Engineer: The target is a bacterial flavin reductase: MGHIKMEVKPNTIKALEKMTYGLYILTTKRGKEINGMIASWVSQVSFSPPLVMAVIRRNRYSHKMVKESGVFALNVLGKDNSGLVSKFKLPTSEEKFKGIRLETKTTGAPIIGETIAYMDCKLVNSIDTGDHTIFIGEIVDADTLKDGIPMTSLDYGKVYIGKS

The starting design is an 89-residue minibinder: MALTEEEFEAYVEEAAERVLALLTALNPGKLDEEERERKVDQIFDAVYEELYEEIGYLPWPDQLELMKKARERFDELWAEWERREGLAQ

A model of the two together, with the target as the first chain:
Amino acid sequence: MGHIKMEVKPNTIKALEKMTYGLYILTTKRGKEINGMIASWVSQVSFSPPLVMAVIRRNRYSHKMVKESGVFALNVLGKDNSGLVSKFKLPTSEEKFKGIRLETKTTGAPIIGETIAYMDCKLVNSIDTGDHTIFIGEIVDADTLKDGIPMTSLDYGKVYIGKS
Amino acid sequence: MALTEEEFEAYVEEAAERVLALLTALNPGKLDEEERERKVDQIFDAVYEELYEEIGYLPWPDQLELMKKARERFDELWAEWERREGLAQ
């Protein structure tokens, strides 16, 4: 019997679901290969130097790419970007990026032109927390791309709590 | 919350079968080996996200075991598919 009994109490789950997060598409590269994923465990963690964190589950394809390349970008989703959310659930990188306007800035990580802002980051530290890694990036290039209201977990309709 | 052994093995099989279906839809005989392996890894990422949503809660050690067993099972299914299609080396 290989079952491991790990119990997160129902009240803990209910409490975690009350947190609210912004939504981003985290993009990265490894050589010629690019990828992206929806990310919500994102926060500024320093102003001087300008640091952000992005927390990625260790089994995600982008996790290995960020760890190996040392770069990622955070593309800030606006409320009108629900189509991008759907696209970044598709299986392959080719399907995810098909029809999307991309550019690069300093790191080479893809910048998604349809989002409202981007933060182009070089990885400066990482901390394993168990089933996730906190990637801390220094913002080396950033700008707004258009006016818009940021998308949050309230718009998305689900709060990512890391259980799946 | 914990899966039974039977449920766990059913998810192992389901994951492997979903990956095979998605890969074979891409005409994999025309991909070189390196590109095919890259696509398999990407497809597993997507399939795991779907399955974990369906399962709900699965502790991290069980997630690791599921991934290991699903990949082993996929390799078996892929080898059989290659033989039937005349693509085996």

Where does it sit?

Analyst: Binder helix 2 runs across target R57, R60 and Y61 and the stretch from P91 to E94. The following loop and helix 3 reach target N59, D131 and both ends of the target chain. All structures and outcomes here come from a prediction model, with no binding measured.

Engineer: What does Y52F, in helix 2, do?

Analyst: It makes binding more likely, by the model. Tyrosine rests against target R57 and S164, while phenylalanine keeps only S164. Binder E49 also loses its salt bridge to target R57, and binder Y57 leaves target K163. These losses don't explain the gain, but Y52F enters the working design.

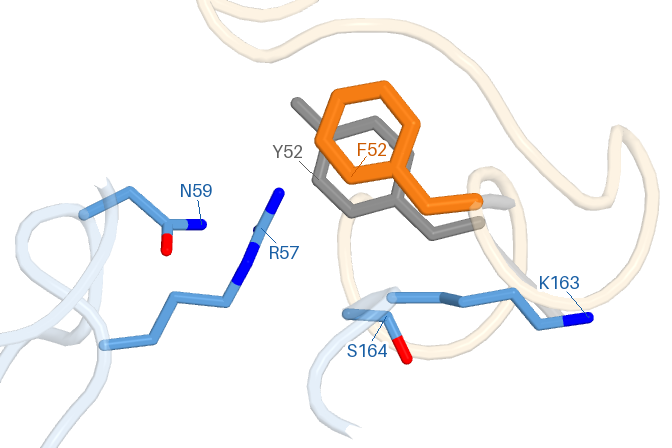
Y52F near target R57, K163 and S164, with the old side chain gray, the new one orange and target residues blue. Only one of the repeated predictions is pictured each time, with dashes for its possible hydrogen bonds; only those that persist from model to model count as bonds in the text.

Engineer: And E5I, in helix 1?

Analyst: That design is far less likely to bind, by the model, and is dropped. Binder E5 has no stable target contact, yet with isoleucine the binder cannot be placed reliably. The contacts offer no explanation.

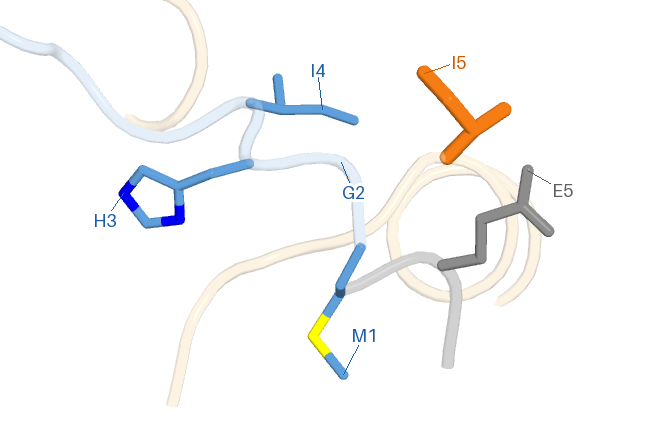
E5I with target G2, H3 and I4.

Engineer: What about F8L+F52Q?

Analyst: Predicted binding becomes much less likely, so neither stays. Binder F8, in helix 1, has no consistent partner, and F52 lies against target S164. With both aromatic rings gone, no dependable complex emerges. Lost packing, at the interface or within the binder, may be responsible.

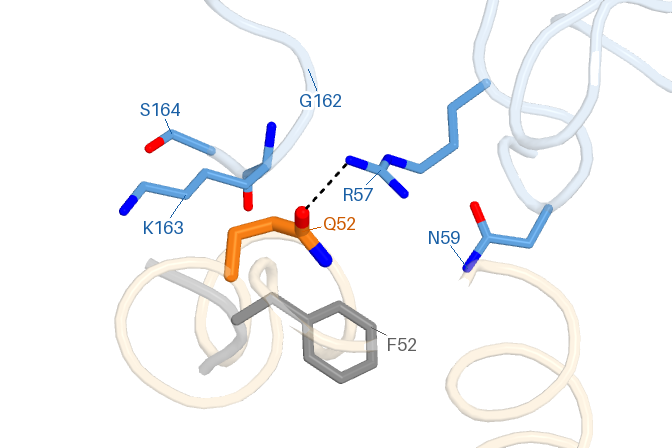
F52Q with target R57, N59, K163 and S164.

Engineer: How does A46M+G56Q fare?

Analyst: The model rates it far less likely to bind, and it is set aside. Binder A46, in helix 2, touches target P91, and the loop's G56 grazes target K163. The new arrangement is too uncertain to read. Methionine may fit poorly, or the loop may need glycine's backbone flexibility.

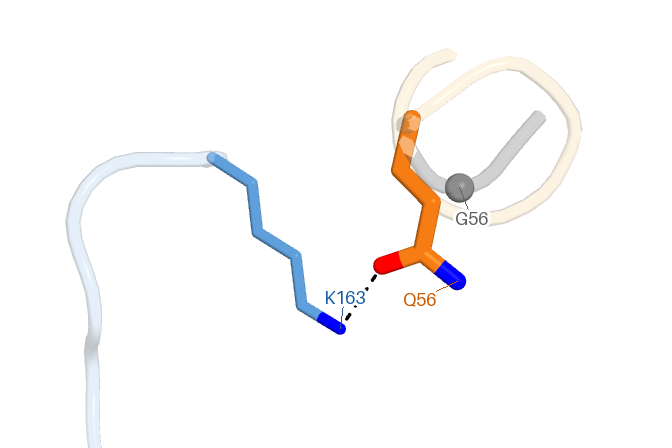
G56Q beside target K163.

Engineer: And I43V+P59I?

Analyst: It is much less likely to bind, by the model, so the working design stands. Binder I43 skims target P91 and T92, and binder P59 meets target M6; the edited binder has no trustworthy placement. Valine shortens a helix 2 side chain and isoleucine removes a rigid loop proline, and either could matter.

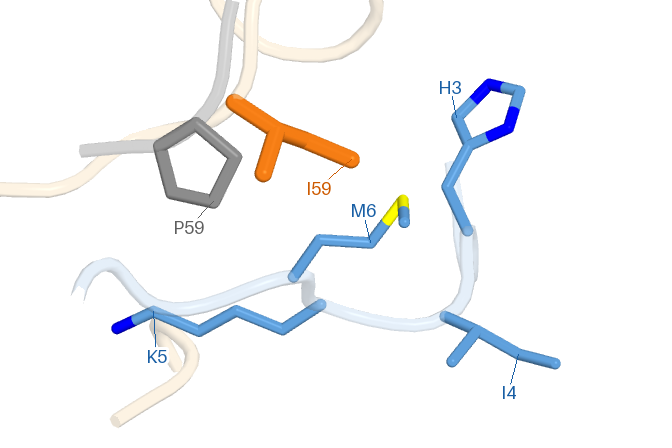
P59I with target I4, K5 and M6.

Engineer: What happens with E9D+A46H?

Analyst: The model finds binding more likely, and both join Y52F in the working design. Histidine keeps alanine's contact with target P91 and adds a hydrogen bond to the target's K89 backbone, which neither an alanine nor a methionine side chain can donate. Binder position 9, in helix 1, has no lasting contact either way. The new bond is a plausible cause, though the edits aren't separated.

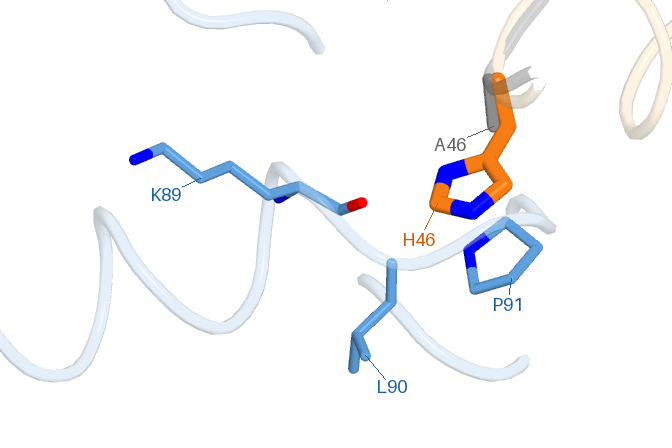
A46H with target K89, L90 and P91.

Engineer: How about D41Y+I43K, both in helix 2?

Analyst: Binding is predicted to be far less likely, and both are discarded. Binder D41 rests on target Y61 and pairs with target K64, while I43 lies at the edge of target P91 and T92. Afterwards the model settles on no clear complex. Removing an acid and adding a base near a positive patch may be costly.

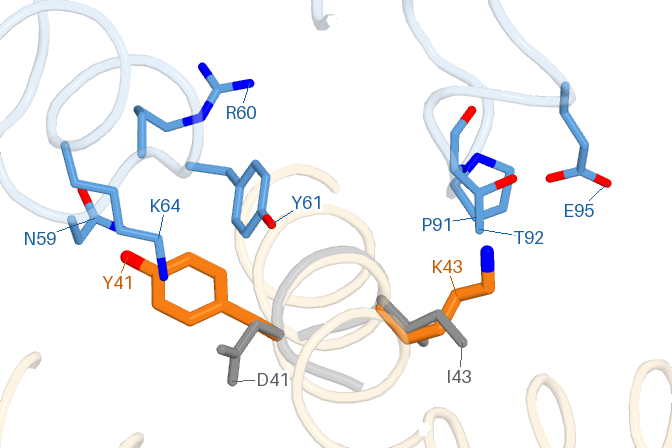
D41Y+I43K laid onto the earlier design's pose, with target Y61, K64, P91 and T92.

Engineer: And E5R+F44M+E49Q?

Analyst: This design is more likely to bind, by the model, and becomes the working design. Binder position 49, in helix 2, trades its salt bridge with target R60 for a hydrogen bond and packing, so a charge seems unnecessary there. Binder E53 gains a hydrogen bond and packing with target S164. Positions 5 and 44 have no regular target partner before or after, but their share of the gain is unknown.

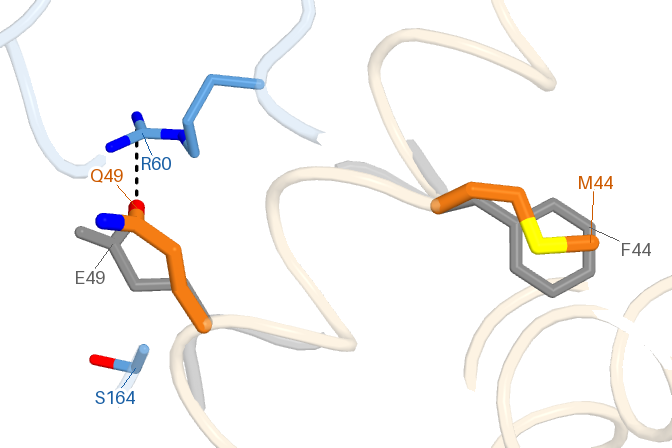
E49Q+F44M with target R60 and S164.

Engineer: What does Y57L+Q63W+M67E give?

Analyst: A design much less likely to bind, by the model, which isn't kept. In the binder's loop, Y57 touches target E7 and V8, whereas leucine reaches M6, V8, I13 and K163. In helix 3, Q63 hydrogen-bonds to target R57 and the K163 backbone, whereas tryptophan only brushes R57 and N59. Binder E67 adds a hydrogen bond to target N59, but Q49 loses its own to target R60. Broader packing may not repay the lost polar bonds.

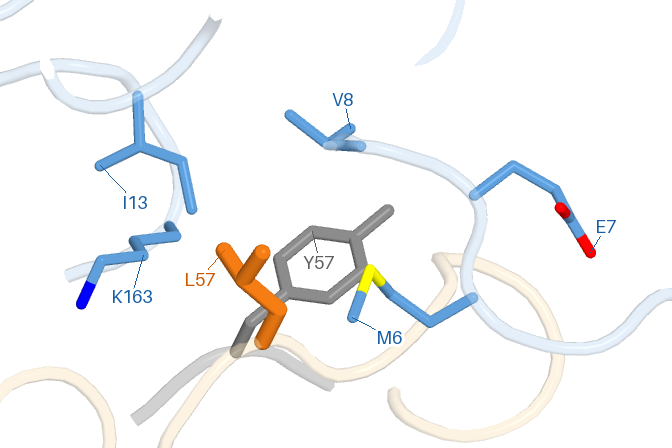
Y57L with target M6, E7, V8, I13 and K163.

Engineer: And L64Q+M67E, in helix 3?

Analyst: The predicted chance of binding falls, so neither is adopted. Binder position 64 has no steady partner in either form. Position 67 swaps packing on target N59 for a hydrogen bond, and binder E53 stops packing against target S164. Both edits remove hydrophobic side chains, and either might contribute.

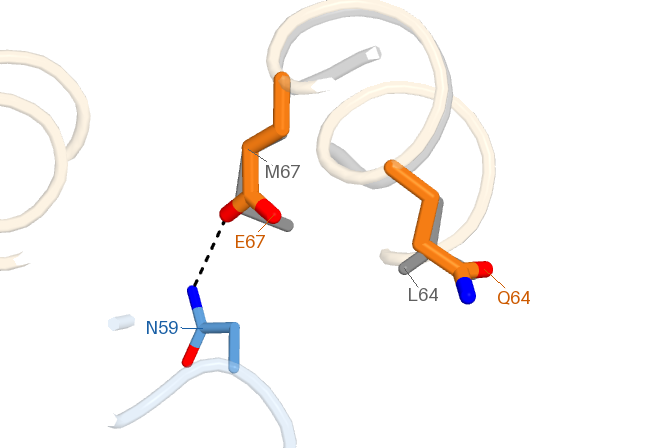
L64Q+M67E with target N59.

Engineer: What about E53D+M67E?

Analyst: By the model it is less likely to bind, leaving the working design unchanged. The shorter aspartate in helix 2 still hydrogen-bonds to target S164, but loses the packing there and the salt bridge to target K158, suggesting that reach matters. Binder E67 packs and hydrogen-bonds with target N59, while Q49 loses its bond to target R60.

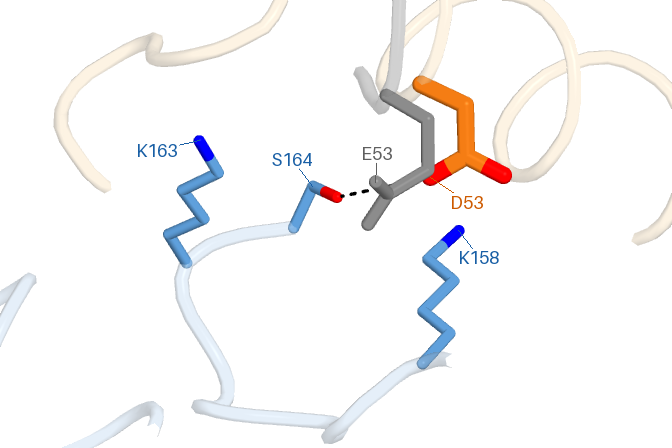
E53D with target K158, K163 and S164.

Engineer: How does Q42F+D45W+Y57E do?

Analyst: Binding looks far less likely in the model, and none is retained. Binder Q42 hydrogen-bonds to target E33 and the S93 backbone, D45 engages target R60 and the Y61 backbone, and Y57 lies on target E7 and V8. The variant has no reliable bound position. The aromatics probably cannot reproduce that polar network, though the new loop charge may also hurt.

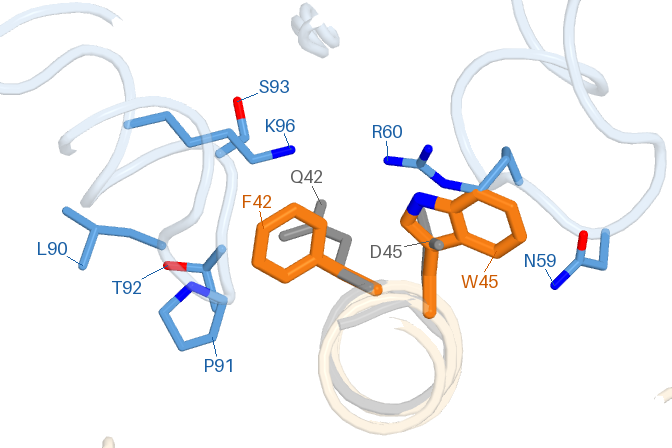
Q42F+D45W laid onto the earlier design's pose, with target R60, P91, T92 and S93.

Engineer: And M67E alone?

Analyst: It is less likely to bind, by the model, so methionine stays. Glutamate replaces packing on target N59 with a hydrogen bond, and binder E53 loses its hold on target S164. Every design carrying M67E forms that bond and still falls behind, so it may not offset the cost of drawing a charge out of water.

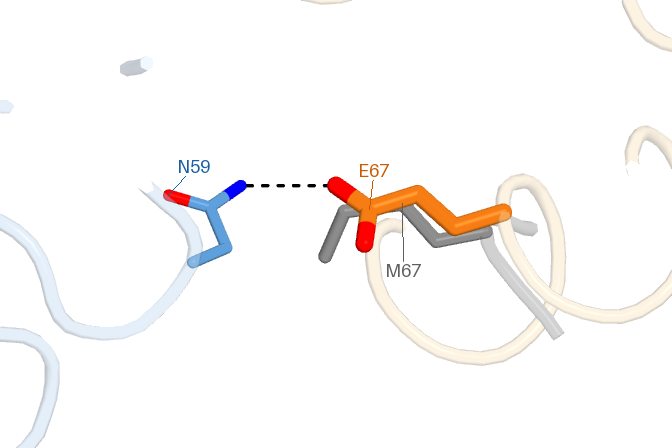
M67E beside target N59.

Engineer: What does Q42W do?

Analyst: It sharply lowers the predicted likelihood of binding and is rejected. Tryptophan keeps the hydrogen bond to target E33 and spreads over Y61, T92, S93 and E94, but loses glutamine's bond to the S93 backbone. Binder Q49 loses its bond to target R60, and E53 switches its salt bridge from target K158 to K163. The bulky ring may disturb the fit along helix 2.

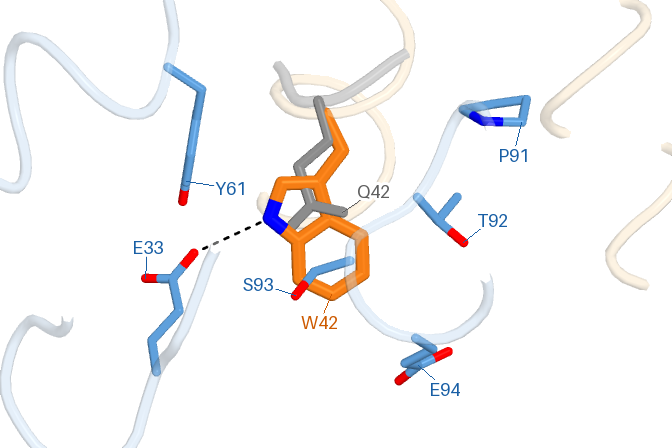
Q42W with target E33, Y61, T92, S93 and E94.

Engineer: And H46A+F52Y+E53D?

Analyst: The model makes it far less likely to bind, so the working design holds. Alanine keeps target P91 but loses the K89 backbone bond. Tyrosine still meets target S164, while aspartate gives up S164 and scarcely reaches K158. Binder Q49 also loses its bond to target R60. Two of these edits undo earlier ones, but the blame can't be divided.

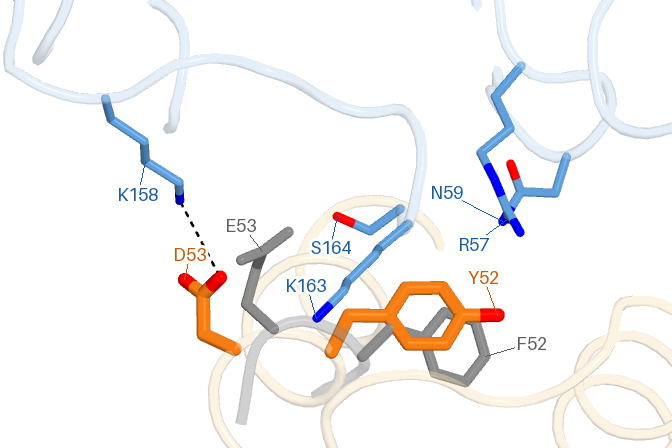
F52Y+E53D with target R57, K158, K163 and S164.

Engineer: Which design comes out best?

Analyst: E5R+E9D+F44M+A46H+E49Q+Y52F, which the model places confidently and finds far more likely to bind than the start: MALTREEFDAYVEEAAERVLALLTALNPGKLDEEERERKVDQIMDHVYQELFEEIGYLPWPDQLELMKKARERFDELWAEWERREGLAQ

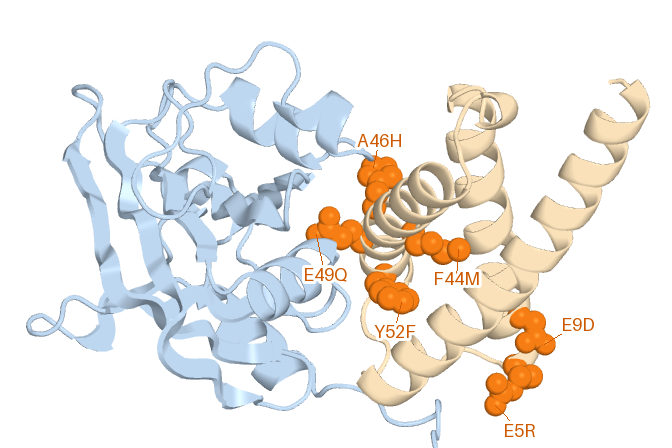
The final complex, with the target pale blue, the binder pale orange and side chains that differ from the start as orange spheres.

Engineer: What does this target want from a binder?

Analyst: The predictions favor well-fitted polar side chains along binder helix 2: Q42 for target E33 and the S93 backbone, D45 for R60 and Y61, H46 for the K89 backbone and P91, Q49 for R60, and the long acid E53 for K158 and S164. Beyond that helix, binder Q63 bonds to target R57 and the K163 backbone, while binder Y57, P59 and W60 supply packing.

The clearest evidence comes from single edits, which favor phenylalanine over tyrosine at binder position 52, methionine over glutamate at 67 and glutamine over tryptophan at 42, and disfavor isoleucine at 5. Combined edits caution less directly against large aromatics at 41, 45 and 63, or a shorter acid at 53. In these predictions, extra contact does not help when the interface's existing hydrogen bonds are lost along the way.